# Reshaping a nanobody against an S8 peptidase

The target is an S8 family serine peptidase from Enterobacteriaceae.

Target sequence: MKIITLFMIFFLTSCTTHNEQKTYENTERVIVTYSEGSKSIILADASRAGLPVVYEMNNMNIVVLSIPEKNVEQVIKRLESLDGVLGVQKDRKEVSLQ

Starting nanobody, numbered sequentially rather than by an antibody scheme: QVQLVESGGGLVQAGGSLRLSCAASGRTSGIFIMGWFRQAPGKERESVAAINISTGKTHYADSVKGRFTISRDNSKNTVYLQMNSLKPEDTAVYYCAAIGLPRGGDRPVKQYWGQGTQVTVSS

Structure prediction before any mutation:
Amino acid sequence: MKIITLFMIFFLTSCTTHNEQKTYENTERVIVTYSEGSKSIILADASRAGLPVVYEMNNMNIVVLSIPEKNVEQVIKRLESLDGVLGVQKDRKEVSLQ
Amino acid sequence: QVQLVESGGGLVQAGGSLRLSCAASGRTSGIFIMGWFRQAPGKERESVAAINISTGKTHYADSVKGRFTISRDNSKNTVYLQMNSLKPEDTAVYYCAAIGLPRGGDRPVKQYWGQGTQVTVSS
């Protein structure tokens, strides 16, 4: 009985791993400029929200995140509200539009 | 491409004031952050102050907070650093920096640096 329950839980867990299909299909890069000492706040928020870090420019206090296009406005507003964020700028999403 | 030209550095006695200017020229329409960094001999470059060009939001290093003020004149594409109550510890080369979105290509974000201006604070 317990073995069947564990198998069912494992099967359900496998079915819910479609978060790994959170591809960057129709994604937008955003540039987050942070004050010195605030990088960890932005990275923690990105990790919790499942947002990949695309690029960092530590000498300029920048981190670039990839955000699903449908969520981008909501995420920008949230990022701008974080302590230590100086600004959030949309990058061009035209890597495919080159 | 963006060129940044600093001015206003010099020698000043402790307790004195200086005002640095940084004029941006070229394709400035993509710039969204401007600021000041400094580097003293034998030390790493450190952030001093920054301003968001669009919102006016500012940030200062703790060591200069209350003494330095960053501002922007949008009509001149120029930022200023008003430095008051200067200390010998403020002696450094001060660099203007900008962050912008140049035309599309390999790197959507670009950083630009000025040549630097020397500030020397004598005791």
């Amino acid at each position: 009985m317990k073995i069947i329950t564990l198998f069912m839980i494992f099967f359900l867990t496998s079915c819910t791993t479609h978060n790994e299909q959170k591809t960057y299909e129709n994604t937008e890069r955003v540039i987050v400029t942070y004050s010195e000492g605030s990088k960890s706040i932005i990275l923690a928020d990105a990790s919790r929200a499942g947002l990949p870090v695309v690029y960092e420019m530590n000498n300029m206090n920048i981190v670039v995140l990839s955000i699903p296009e449908k969520n981008v406005e909501q995420v920008i507003k949230r990022l701008e509200s974080l302590d230590g964020v100086l600004g959030v700028q949309k990058d061009r999403k035209e890597v495919s539009l080159q | 491409q963006v060129q940044l030209v600093e001015s206003g550095g010099g020698l000043v006695q402790a307790g004195g004031s200086l005002r640095l200017s940084c004029a941006a020229s070229g394709r400035t329409s993509g710039i969204f952050i401007m600021g000041w960094f400094r580097q003293a001999p034998g030390k790493e470059r450190e952030s001093v102050a920054a301003i968001n060009i669009s919102t006016g939001k500012t940030h200062y290093a703790d060591s200069v907070k209350g003494r330095f003020t960053i501002s922007r004149d949008n009509s001149k594409n120029t930022v200023y650093l008003q430095m008051n109550s200067l200390k010998p510890e403020d002696t450094a080369v001060y660099y203007c920096a900008a962050i912008g979105l140049p035309r599309g290509g390999d790197r959507p974000v670009k950083q630009y640096w000025g040549q630097g201006t020397q500030v020397t604070v004598s005791s």

Every structure and binding outcome here comes from computation, not measurement.

## 1. Could Ile99Lys weaken the interaction with the target?

Unlikely; it is predicted to strengthen it. In the nanobody's CDR3 loop, Ile99 rests against the target's Met60 and Ile62. Lysine keeps both contacts, reaches target Thr33 and hydrogen-bonds to the Met60 backbone, while binder Leu101 picks up target Asp91. A long, greasy stem with a polar tip seems to suit this spot. The variant becomes the parent, the design that new substitutions are made on and compared with.

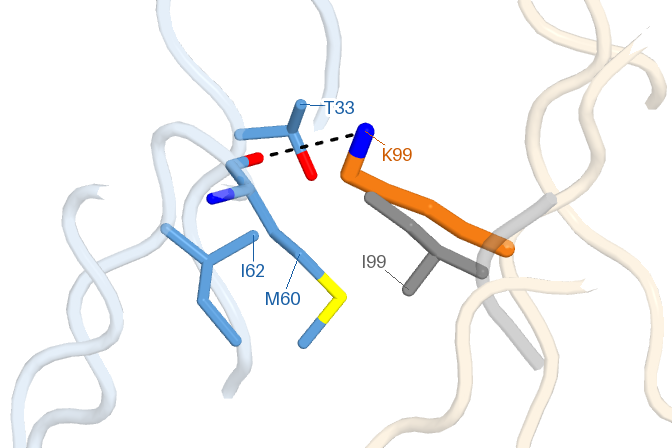
Ile99Lys beside target Thr33, Met60 and Ile62, with the old side chain gray, the new one orange and target residues blue. In every panel, a dashed line is a polar contact in that particular model; a bond that most other predictions lack is treated as absent in the text.

## 2. How do Phe32Leu, Asn52Tyr, Lys57Thr and Pro108Ala alter recognition of the target?

Predicted recognition worsens sharply, and no reliable binding arrangement emerges. In the parent, CDR1's Phe32 lies against target Ile31 and Gln89, and CDR3's Pro108 against target Tyr55. CDR2's Asn52 and Lys57 hydrogen-bond to the target backbone at Leu86 and Val85, respectively. Disturbing any of these could be costly.

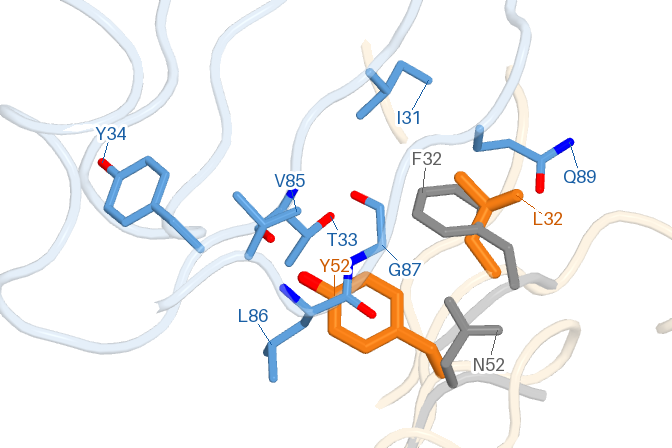
Phe32Leu and Asn52Tyr, overlaid on the parent's pose, near target Ile31, Val85, Leu86 and Gln89.

## 3. What's the likely effect of Phe32Trp, Ile33Thr, Lys57Pro and Lys110Asn?

Likely a large loss in binding, with no dependable modelled complex. Binder Ile33 had nestled against target Thr33, whereas CDR3's Lys110 only grazed target Met60. Tryptophan adds bulk, threonine offers less greasy surface, and proline cannot donate the hydrogen bond Lys57 made. Their separate effects are unknown.

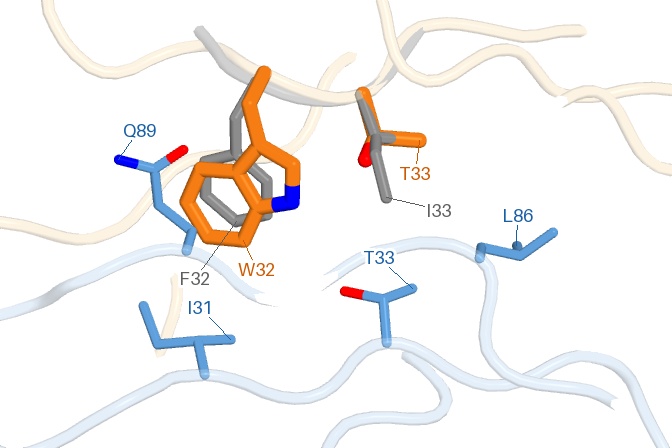
Phe32Trp and Ile33Thr, overlaid on the parent's pose, near target Ile31, Thr33, Leu86 and Gln89.

## 4. Do Lys57Tyr, Leu101Tyr, Asp106Gly and Lys110Arg strengthen, weaken or preserve binding?

They weaken it greatly, by this estimate, and the nanobody's placement becomes uncertain. Glycine removes the salt bridge between CDR3's Asp106 and target Arg92. Bulky tyrosines replace Leu101, which touched target Ile31 and Asp91, and Lys57, so the lost charge pair is only one suspect.

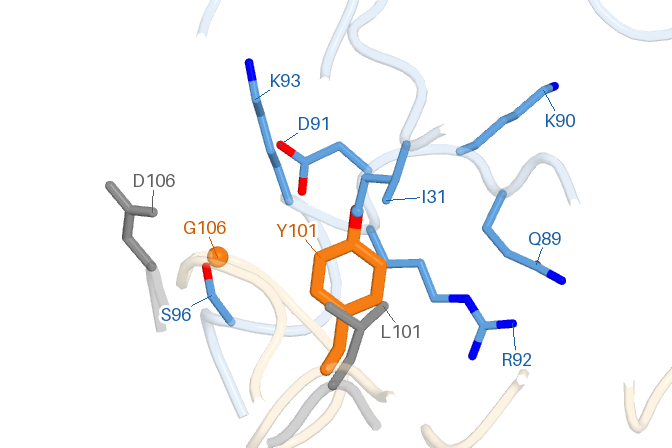
Leu101Tyr and Asp106Gly near target Ile31, Gln89, Asp91 and Arg92.

## 5. Could Phe32His, Lys57Ile, His59Lys and Leu101Ser weaken the interaction?

Yes, they likely weaken it severely, leaving no convincing docked structure. Binder positions 32 and 101 both become more polar, which may suit target Ile31 poorly. CDR2 also gives up Lys57, along with the His59 ring that lay against target Ser35 and Leu86.

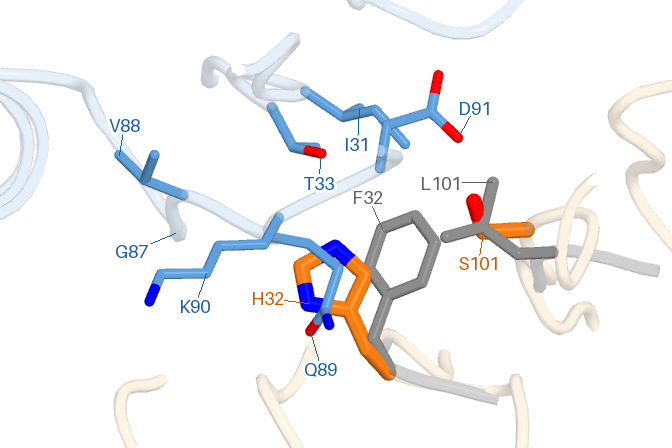
Leu101Ser and Phe32His, overlaid on the parent's pose, near target Ile31, Gln89 and Asp91.

## 6. How do Phe32Leu, Ile33Glu, Lys57Leu and Asp106Ser change recognition?

Recognition is predicted to be far worse, again without a trustworthy pose. Glutamate brings a charge where isoleucine met target Thr33, and serine cannot form a salt bridge with target Arg92. Every variant that has lost its pose so far replaces binder Lys57, which is suggestive, but each carries other substitutions too.

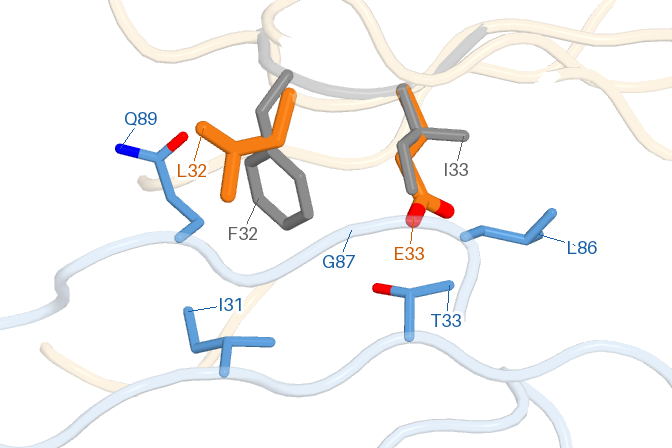
Phe32Leu and Ile33Glu, overlaid on the parent's pose, near target Ile31, Thr33, Leu86 and Gln89.

## 7. What's the likely effect of Asn52Tyr, His59Tyr, Lys99Asp and Gln111Tyr?

Likely a steep loss in binding. Although Lys57 stays, the nanobody has no well-defined position. Aspartate lacks Lys99's reach toward the target's Met60 backbone. Tyrosines may also crowd the sites where Asn52 and His59 met target Leu86 and CDR3's Gln111 met target Met60.

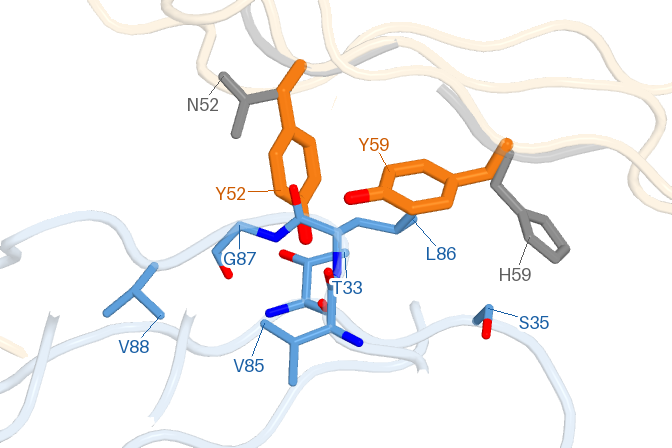
Asn52Tyr and His59Tyr, overlaid on the parent's pose, near target Ser35, Val85 and Leu86.

## 8. Does Gln111Val strengthen, weaken or preserve binding?

It weakens it, by this estimate. Valine still touches target Met60, but the nanobody shifts: its Lys99 leaves target Ile62, and its Leu101 leaves target Ile31 and Asp91. The short, branched side chain may seat CDR3 less well than glutamine does, even beside a greasy methionine.

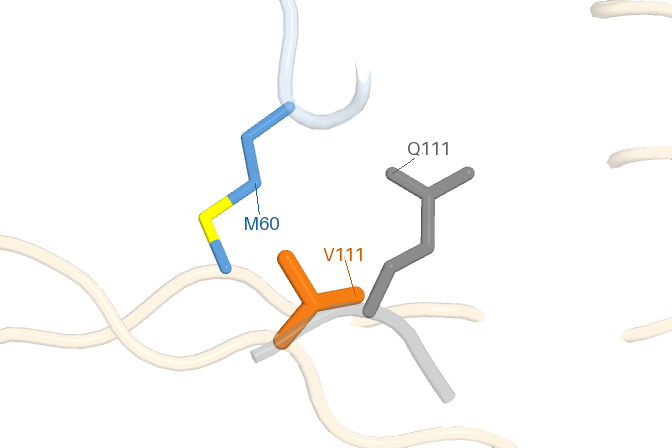
Gln111Val beside target Met60.

## 9. Could Phe32Leu, Lys99Arg, Arg107Gly and Val109Leu weaken the interaction?

Yes, they likely weaken it a great deal. The nanobody moves, and its Leu32 meets target Gly87 and Gln89 but no longer Ile31. Arg99 holds on to target Met60 while losing Thr33 and Ile62. Gly107 gives up a faint touch on target Arg92, and Leu109 keeps valine's partners, target Ile31, Met60 and Ile62. The thinner packing may contribute to the loss.

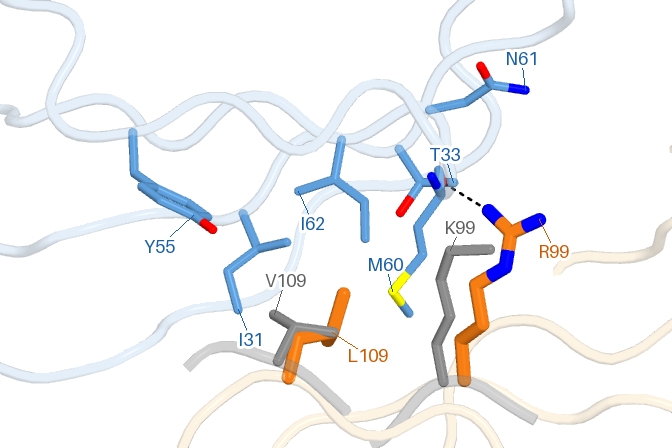
Val109Leu and Lys99Arg near target Ile31, Thr33, Met60 and Ile62.

## 10. How does Lys99Arg alone alter recognition?

Predicted recognition worsens drastically, and no credible arrangement remains. The charge is unchanged, so shape is the likelier cause: arginine's broad tip may not fit where lysine threads among target Thr33, Met60 and Ile62. This substitution could be enough to explain the previous result.

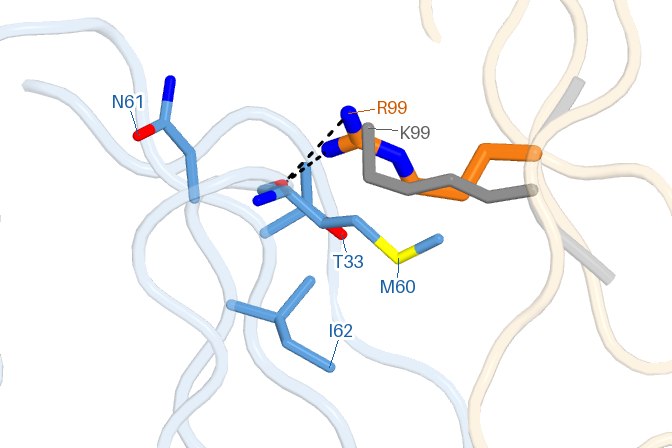
Lys99Arg near target Thr33, Met60 and Ile62.

## 11. What's the likely effect of Lys99Trp?

Likely a heavy loss in binding. Tryptophan retains the hydrogen bond to the target's Met60 backbone and the contact with Ile62, but stops packing against target Thr33 and Met60. The bond alone appears insufficient, and a slender side chain seems to fit better.

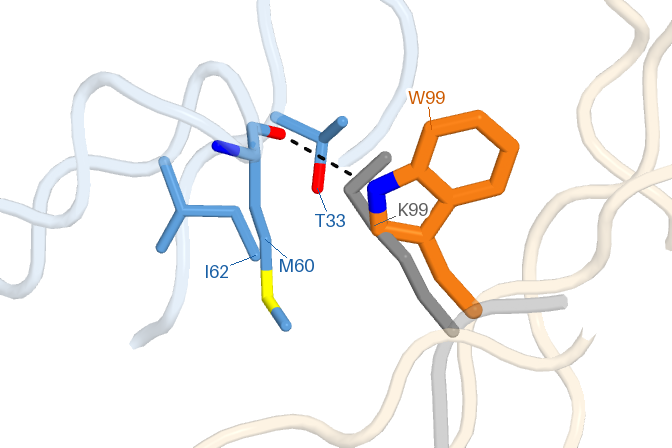
Lys99Trp near target Thr33, Met60 and Ile62.

## 12. Does Pro102Tyr strengthen, weaken or preserve binding?

It strengthens it greatly, by this estimate. Neither residue at this CDR3 position makes lasting contact with the target. Elsewhere, binder Lys57 gains a hydrogen bond to the target's Glu80 backbone, and binder Arg107 packs against and hydrogen-bonds to target Tyr55. Binder Phe32 and Leu101 both leave target Ile31, and Leu101 also leaves Asp91.

Removing a rigid proline may let the loop settle differently, though the contacts don't clearly explain so large a gain. This variant becomes the parent.

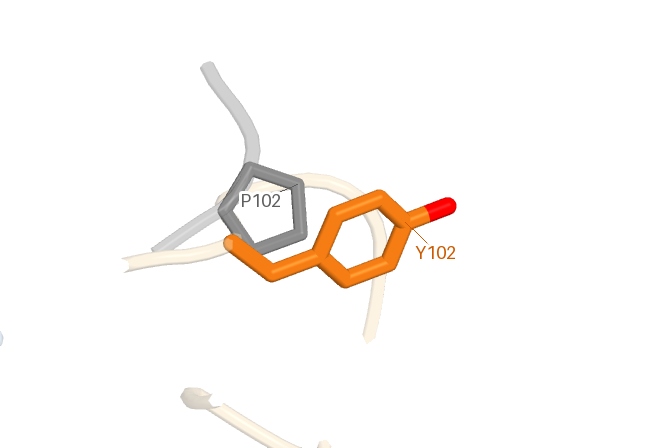
Pro102Tyr, with no target residue close enough to draw.

## 13. Could Ser54Glu weaken the interaction?

Unlikely; predicted binding stays similar. CDR2's Ser54 had no regular partner, while the longer glutamate hydrogen-bonds to target Gln89. Binder Asp106 gains a backbone hydrogen bond with target Tyr55, but binder Arg107 loses its hold on that residue. The changes may cancel, and the parent stays.

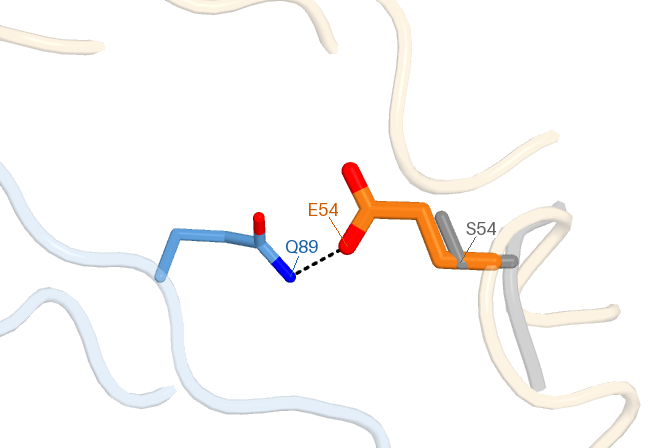
Ser54Glu beside target Gln89.

## 14. How does Arg107Pro alter recognition?

Predicted recognition is essentially unchanged. Proline trades arginine's contacts with target Tyr55 for nonpolar ones with target Met57 and Met60. Binder Pro108 now covers target Tyr55, and binder Leu101 meets target Gln89. It looks like an even exchange, and the parent is retained.

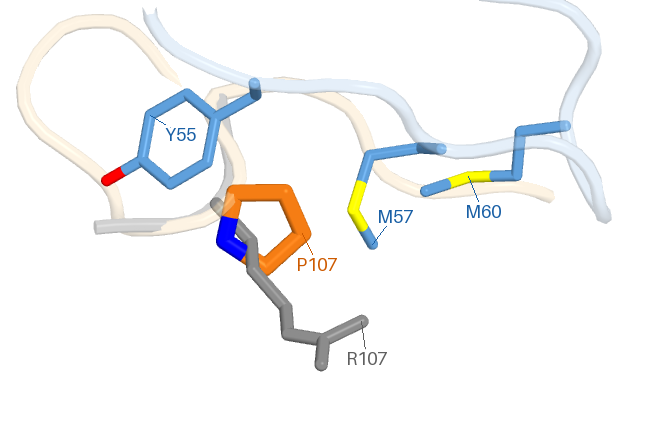
Arg107Pro near target Tyr55, Met57 and Met60.

## 15. What's the likely effect of Lys110Phe?

Likely a major loss in binding. Like lysine, phenylalanine only brushes target Met60, so the cost seems indirect. Binder Lys99 loses target Ile62, Gln111 loses target Met60, and Arg107 loses its hydrogen bond to target Tyr55. New contacts from binder Val109 to target Met60 and from Lys57 to the target's Leu82 backbone apparently don't compensate.

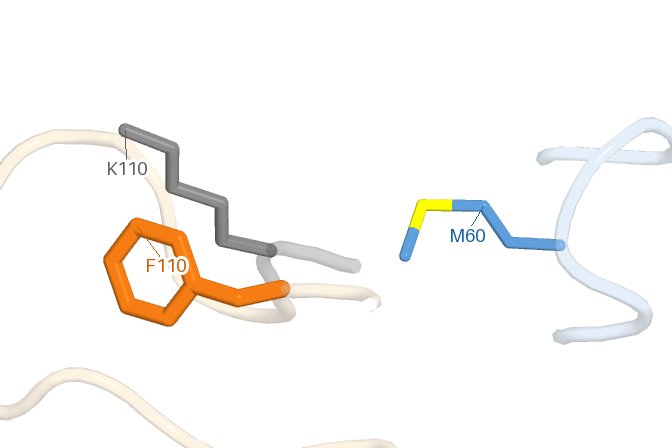
Lys110Phe beside target Met60.

## 16. Does Asn52Asp strengthen, weaken or preserve binding?

It weakens it, by this estimate. Asparagine hydrogen-bonds to the target's Leu86 backbone, whereas aspartate merely skims target Leu86, Gly87 and Val88. The probable reason is that an amide can donate a hydrogen bond and a carboxylate cannot. Binder His59 also swaps target Ser35 for a hydrogen bond to the target's Val85 backbone.

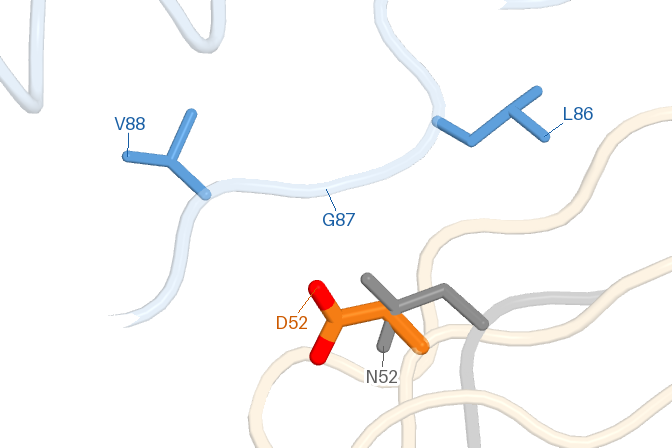
Asn52Asp near target Leu86, Gly87 and Val88.

## 17. Could Phe32Tyr, Ser54Glu, Gly105Ser and Arg107Pro weaken the interaction?

Unlikely; together they are predicted to strengthen it. Tyr32 stays against target Gln89 and adds a hydrogen bond to target Thr33, presumably through its hydroxyl. Glu54 again bonds to target Gln89, Pro107 again moves to target Met57 and Met60, and Ser105 keeps glycine's backbone hydrogen bond with target Arg92. Binder Arg103 now engages the target's Lys90 backbone and Asp91, and Leu101 reaches target Gln89, although Lys99 lets go of target Ile62.

Ser54Glu and Arg107Pro were each neutral alone and the other two were never isolated, so the credit belongs to the set. All four are kept.

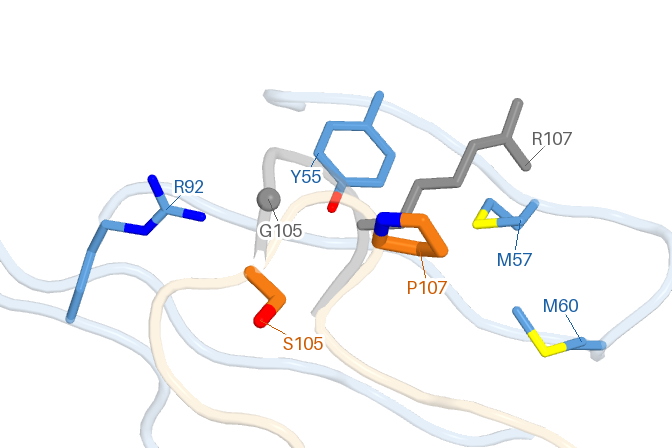
Arg107Pro and Gly105Ser near target Tyr55, Met57, Met60 and Arg92.

## What the predictions favor

The best design carries Phe32Tyr, Ser54Glu, Ile99Lys, Pro102Tyr, Gly105Ser and Arg107Pro. It is predicted to bind far better than the starting nanobody, with a confidently modelled interface.

Final sequence: QVQLVESGGGLVQAGGSLRLSCAASGRTSGIYIMGWFRQAPGKERESVAAINIETGKTHYADSVKGRFTISRDNSKNTVYLQMNSLKPEDTAVYYCAAKGLYRGSDPPVKQYWGQGTQVTVSS

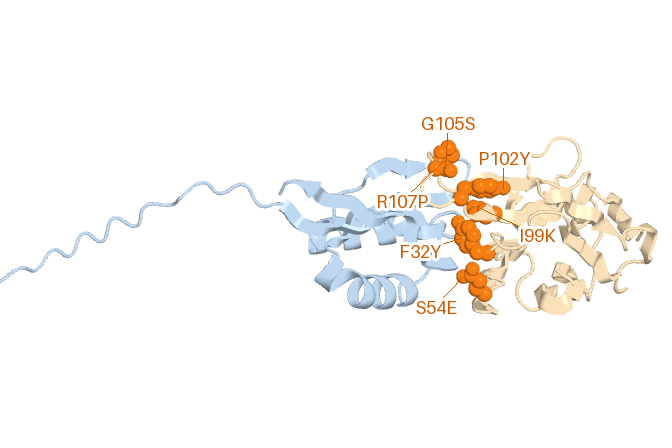
The final complex, with the target pale blue, the binder pale orange and side chains that differ from the start as orange spheres.

The predictions favor a CDR3 that covers the target's Ile31, Tyr55, Met57, Met60 and Ile62 with compact, nonpolar residues: Pro107, Pro108 and Val109. Beside them, binder position 99 does best with slender lysine, which both packs against target Met60 and bonds to its backbone. Binder position 102 prefers tyrosine to proline despite making no steady contact.

Polar contacts carry much of the rest. Binder Asn52 and Lys57 hydrogen-bond to the target backbone at Leu86, Val85 and Glu80, while Tyr32 and Glu54 bond to target Thr33 and Gln89. Binder residues 103 to 105 engage target Lys90 to Arg92, and acidic Asp106 pairs with target Arg29 and Arg92.

Single substitutions argue against arginine or tryptophan at binder position 99, aspartate at 52, phenylalanine at 110 and valine at 111. Lys57 and Asp106 also look worth keeping, though that evidence comes only from combined substitutions.